Researcher: The target is the OmpA-like domain of outer membrane protein A from Shigella flexneri: VQTKHFTLKSDVLFNFNKATLKPEGQAALDQLYSQLSNLDPKDGSVVVLGYTDRIGSDAYNQGLSERRAQSVVDYLISKGIPADKISARGMGESNPVTGNTCDNVKQRAALIDCLAPDRRVEIEVKGIK

The starting design is a 70-residue minibinder: EEIIRITQDLEDNPFEAIERVEDFFEENGYSYSFGKYRILGEKEGEEPVIADMYEDKDNNKLVFEIRIKR

Structure prediction before any mutation:
Amino acid sequence: VQTKHFTLKSDVLFNFNKATLKPEGQAALDQLYSQLSNLDPKDGSVVVLGYTDRIGSDAYNQGLSERRAQSVVDYLISKGIPADKISARGMGESNPVTGNTCDNVKQRAALIDCLAPDRRVEIEVKGIK
Amino acid sequence: EEIIRITQDLEDNPFEAIERVEDFFEENGYSYSFGKYRILGEKEGEEPVIADMYEDKDNNKLVFEIRIKR
Repeated sequence: VQTKHFTLKSDVLFNFNKATLKPEGQAALDQLYSQLSNLDPKDGSVVVLGYTDRIGSDAYNQGLSERRAQSVVDYLISKGIPADKISARGMGESNPVTGNTCDNVKQRAALIDCLAPDRRVEIEVKGIK
Repeated sequence: EEIIRITQDLEDNPFEAIERVEDFFEENGYSYSFGKYRILGEKEGEEPVIADMYEDKDNNKLVFEIRIKR
């Protein structure tokens, strides 16, 4: 039994502030799906976690992250993952991978670029044989 | 002391309010820069002006509060 973790950049998956998958994002998920062929049909599970950067309110970021995670889930279900084995969870702006490294970035465009690693979808896959 | 509040619903795209704060600073001759949960406006010969960002959860609003000393 194996556990795998995937991280996909939200800028690849979605347009800015959107939750609709881009064709480029669908292609990335197709490649990821090909790596899920060994999912145990009885004990396997997939959890999709959406994350944002810290810009905006908690409510906005929670909603965006949940919608983004759900879009990924819906797409992977359409590829063949059983709906009862996969779930979405929005994590909002929690667990920033950038920590405090962008705290001194003063220009808006540069700040948005600096925070890019926080804008991600993490996919946790358990039960791969 | 003058207090200006730029608000929007918490669920709305935050860059709409941010742009309104930026517009305020530009229209009044301030240069501005981003900090953590604030936008700082500066103009030669004047005290800095701070737009503090906070959530007013009771009213479901994202607020940028600008305090101007006169």

How does it sit?

Modeller: All structures and binding effects here are predictions, with no binder made or assayed. The binder's first helix lays Phe15 against target Phe16, Ile55, Arg108 and Ile112, while its Glu19 and Glu22 form salt bridges to Arg108. On the second strand, binder Phe34 pairs backbones with target Lys106, and nearby binder Lys36 forms a salt bridge to target Asp103. Binder Glu55 lies against target Ser57 and Asp58.

Researcher: What does G35W, in the second strand, do?

Modeller: It is predicted to be damaging. Binder Gly35 only grazes target Arg54, and with tryptophan the binder cannot be placed reliably. There may be no room for a large ring. The starting design remains the reference.

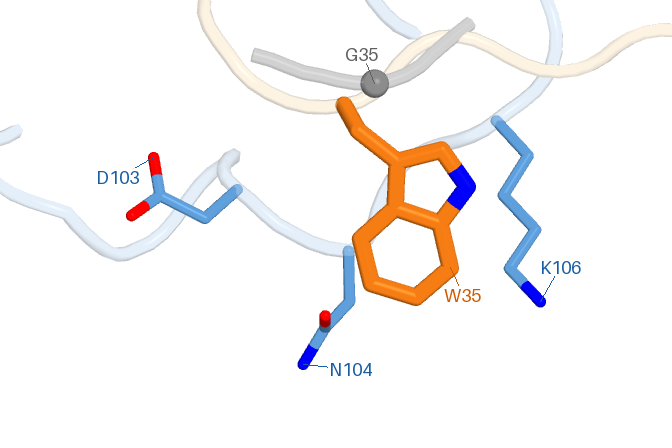
G35W is shown near target Asp103, Asn104 and Lys106, with the old side chain gray, the new one orange and target residues blue. These views use one predicted model apiece and draw its polar contacts as dashes; the description keeps to bonds found in a majority of the models.

Researcher: And E55D, in the fourth strand?

Modeller: Predicted binding is slightly stronger, and this mutant becomes the reference. Aspartate keeps the hydrogen bond to the backbone of target Asp58 and stops pressing against that residue, though their negative charges remain close. Binder Met53 also gains contact with target Gly56, so the shorter acid may let the strand settle better.

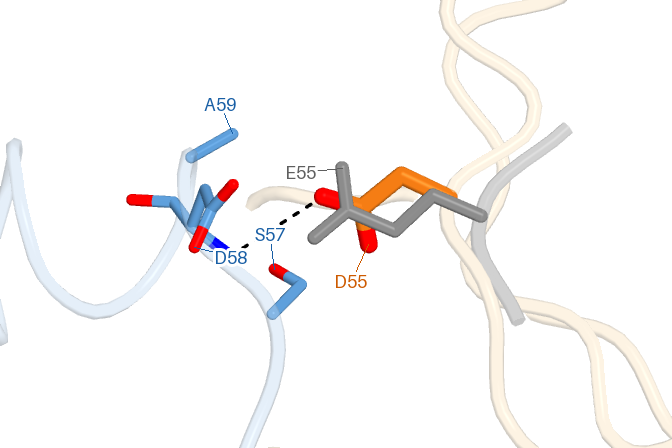
E55D is shown with target Ser57, Asp58 and Ala59.

Researcher: What about K36R, in the loop after the second strand?

Modeller: It is predicted to be advantageous and is carried forward. In the reference, binder Lys36 simply rests against target Arg54. Arginine keeps that contact despite the like charge, forms a salt bridge with target Asp103, and hydrogen-bonds to target Asn100 and the Gly99 backbone. Its broad guanidinium group probably helps by reaching several partners at once.

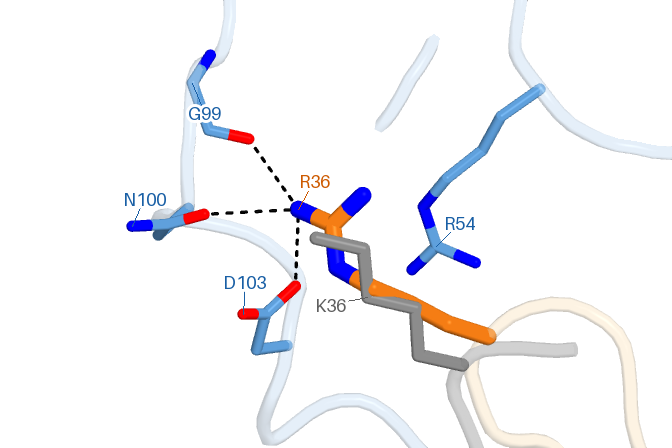
K36R is shown with target Arg54, Gly99, Asn100 and Asp103.

Researcher: How does F34Y fare?

Modeller: Predicted affinity is lower, so phenylalanine stays. Both rings contact target Arg108 and Leu111, but tyrosine also leans on Lys106 and Gln107, and the backbone hydrogen bond moves from target Lys106 to Val105. Accommodating the hydroxyl may pull the strand out of its preferred alignment.

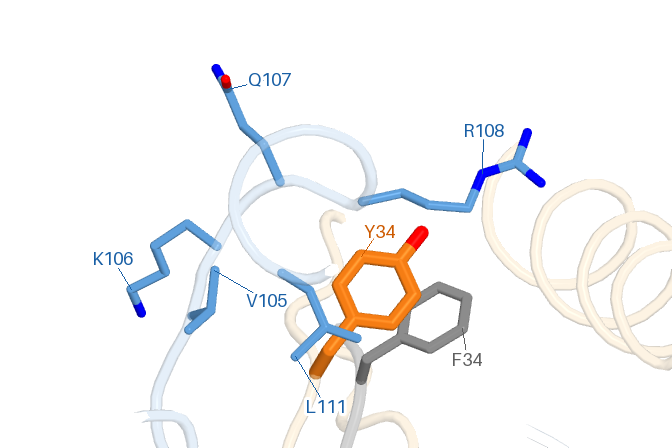
F34Y is shown with target Val105, Lys106, Gln107, Arg108 and Leu111.

Researcher: And the same substitution in the first helix, F15Y?

Modeller: It is predicted to be tolerated, with no clear gain, so the reference is unchanged. Tyrosine meets the same target residues, Phe16, Ile55, Arg108 and Ile112, suggesting that either ring suits this largely hydrophobic patch. Binder Asn13 loses its hydrogen bond to target Asn17.

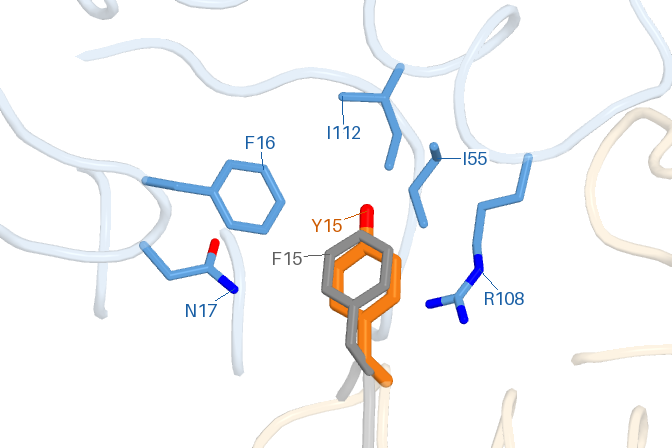
F15Y is shown with target Phe16, Asn17, Ile55, Arg108 and Ile112.

Researcher: What happens with D12L, in the loop before that helix?

Modeller: This mutant is expected to be a weaker binder and is dropped. Aspartate and leucine both merely brush target Tyr60, so the contacts do not explain the loss.

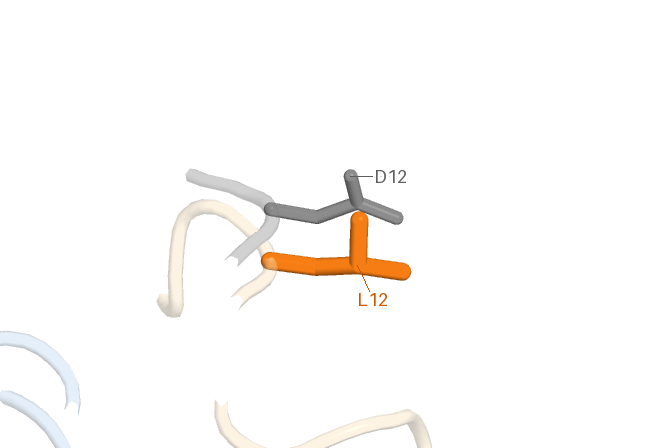
D12L is shown with no target residue near enough to draw.

Researcher: What about D12E+F34Y+G35T?

Modeller: Predicted binding is far weaker, and the reference stands. Binder Asp12 and Gly35 have only marginal contacts, while Phe34 holds the strand against the target. The mutant has no dependable placement to compare with that. F34Y is unfavorable alone, but the larger loss cannot be assigned to any one mutation.

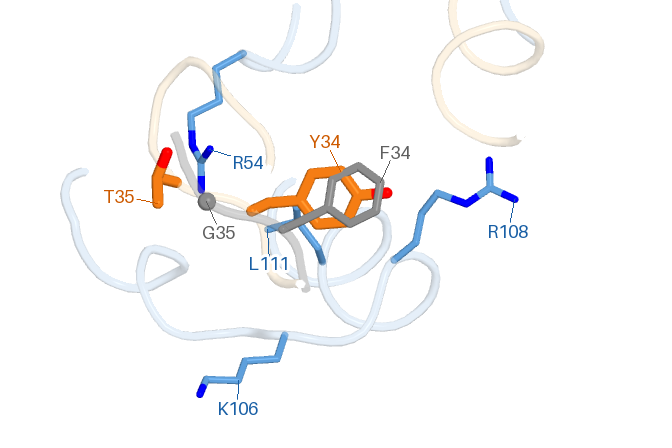
F34Y and G35T are shown with target Arg54, Lys106, Arg108 and Leu111.

Researcher: And M53L, in the fourth strand?

Modeller: It is inferior by the score, so methionine is retained. Either side chain lies against target Gly56, and binder Phe15 gains contact with target Asn17. Branched leucine might fit less well than flexible methionine, but the contacts show no clear cause.

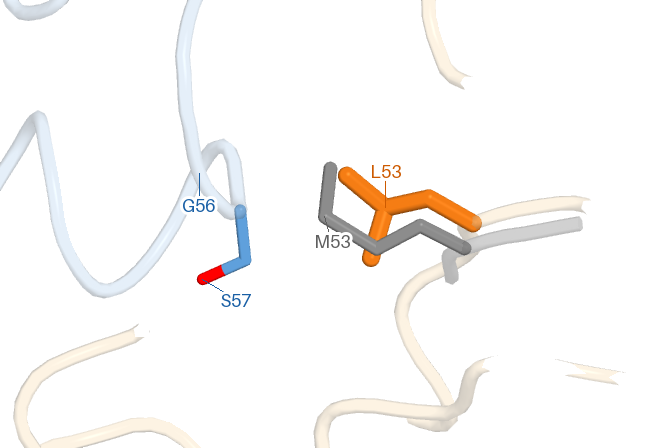
M53L is shown with target Gly56 and Ser57.

Researcher: How does E11H+F15Y+D58E compare?

Modeller: Predicted affinity is higher, and all three mutations enter the reference. In the binder's loops, His11 skims target Ala59 and Tyr60, where Glu11 skims only Tyr60, and neither acid at position 58 makes lasting contact. Binder Tyr15 keeps the phenylalanine's partners, while binder Asp55 loses its packing against target Ser57. None of this explains the gain, and although F15Y alone is neutral, its part in the combination is unknown.

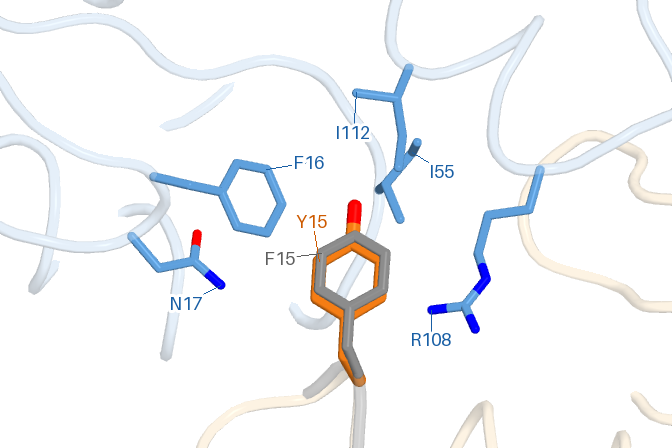
The F15Y mutation of this set is shown with target Phe16, Asn17, Ile55, Arg108 and Ile112.

Researcher: What does F34Y do in this background?

Modeller: It is predicted to be severely damaging and is not kept. Backbone pairing shifts from target Lys106 to Asn104 and Val105, and binder Ser33 also engages Asn104. Farther away, binder Pro14 trades target Tyr60 for Ile55, and binder Leu10 and Asn13 lose target Ala59 and Asn17, respectively. One hydroxyl appears to displace much of the interface.

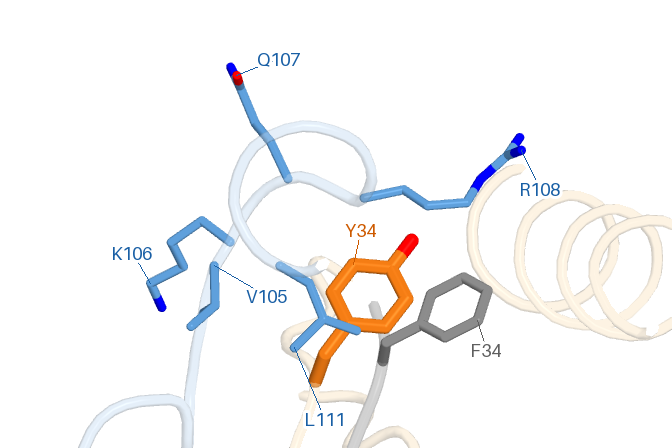
F34Y is shown beside target Val105 through Arg108 and Leu111.

Researcher: And D55V?

Modeller: This is expected to be a much weaker binder, so aspartate stays. Binder Asp55 hydrogen-bonds to the backbone of target Asp58 and Ala59, whereas valine's nonpolar side chain cannot, and only grazes target Ser57. The salt bridge from binder Glu19 to target Arg108 also goes. New hydrogen bonds from binder Gly35 to target Arg54 and binder Arg36 to target Asn100 apparently do not compensate.

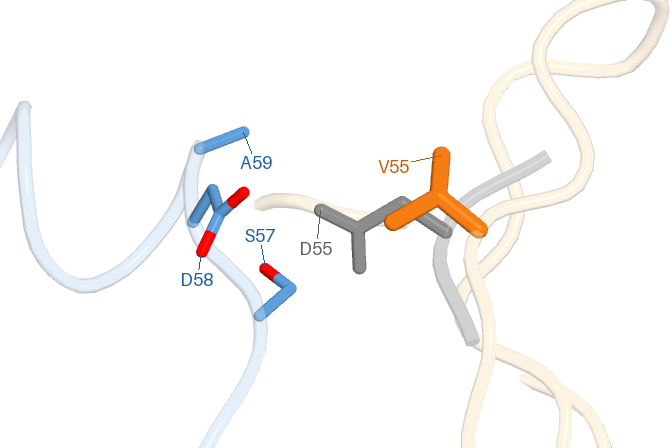
D55V is shown with target Ser57, Asp58 and Ala59.

Researcher: What about going back to glutamate, D55E?

Modeller: Predicted binding is essentially unchanged, and the reference keeps aspartate. Glutamate preserves the bonds to the target's Asp58 and Ala59 backbone and adds packing against Ser57 and Asp58, while binder Arg36 bonds to target Asn100. Aspartate's earlier slight edge is not evident here, so the carboxylate seems to matter more than length.

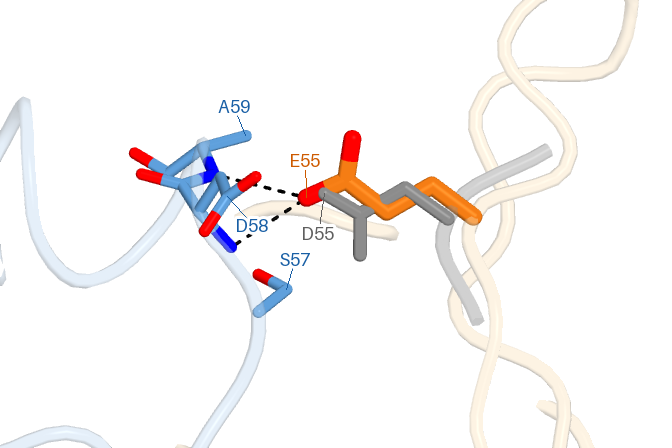
D55E is shown with target Ser57, Asp58 and Ala59.

Researcher: And D55G?

Modeller: Predicted affinity is lower, and the mutant is set aside. Glycine loses those hydrogen bonds and scarcely reaches target Ser57. This suggests that valine's loss reflects the missing carboxylate at least in part, with its branching perhaps adding to the cost.

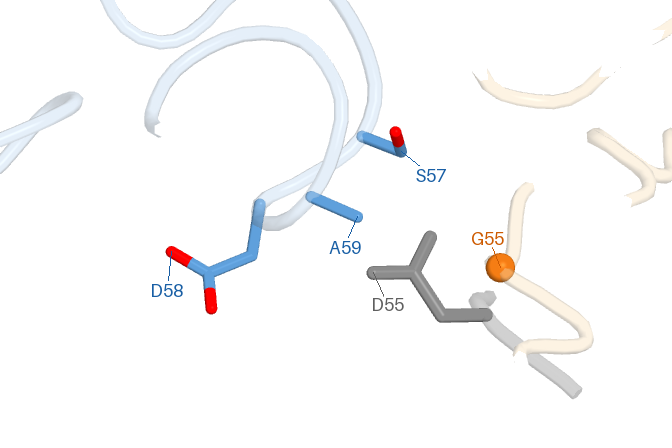
D55G is shown with target Ser57, Asp58 and Ala59.

Researcher: What does the loop mutation Y37E do?

Modeller: It is slightly inferior by the score, so tyrosine remains. Binder Tyr37 rests on target Glu93 and hydrogen-bonds to it, whereas glutamate sits near the like charge of target Asp58. Binder Phe34 loses target Leu111, and binder Arg36 and Asp55 lose their bonds to the backbone of target Gly99 and Asp58. New contacts from binder Tyr15 and Arg36 to target Asn17 and Asn100 may soften the loss.

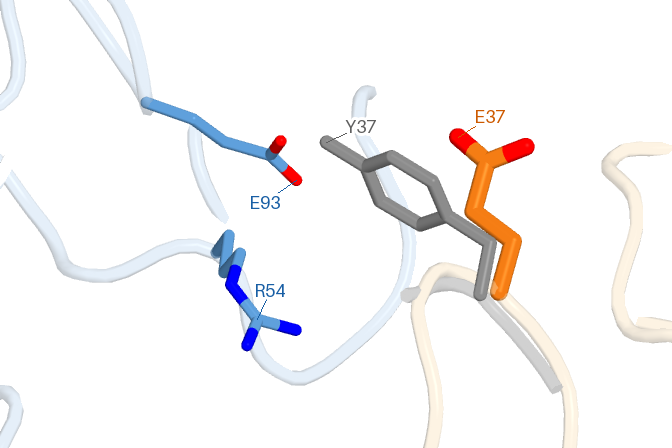
Y37E is shown with target Arg54 and Glu93.

Researcher: Which design is best overall?

Modeller: The one carrying E11H+F15Y+K36R+E55D+D58E. Its predicted binding is far stronger than the starting design's, with moderate confidence in the modelled interface. Its sequence is: EEIIRITQDLHDNPYEAIERVEDFFEENGYSYSFGRYRILGEKEGEEPVIADMYDDKENNKLVFEIRIKR

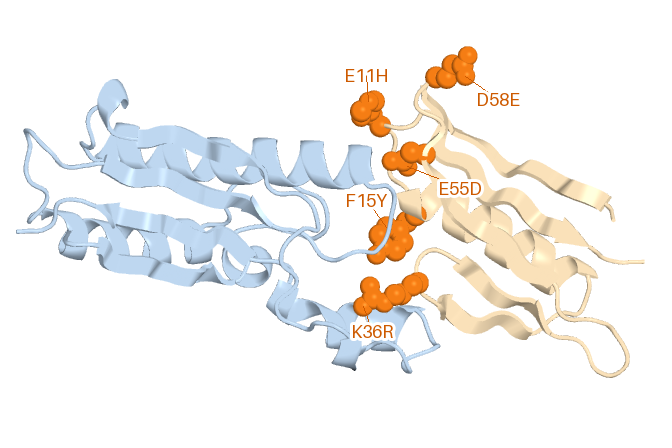
The final complex is shown with the target pale blue, the binder pale orange and side chains that differ from the start as orange spheres.

Researcher: What does this target want from a binder?

Modeller: The predictions favor phenylalanine at binder position 34, paired with the target's Lys106 backbone, and arginine at 36, reaching target Asp103 and Gly99. Position 55 calls for an acid that can accept hydrogen bonds from the target backbone at Asp58 and Ala59, despite the nearby negative charge. Either phenylalanine or tyrosine at 15 covers the target's Phe16, Ile55 and Ile112 patch. Binder Glu19 and Glu22 pair with target Arg108, though no mutant probes them.

The predictions also favor keeping binder Met53, Asp12 and, more mildly, Tyr37, and they support His11 and Glu58 only as a set with Tyr15. They argue against tyrosine at 34, tryptophan in place of Gly35, and valine or glycine at 55.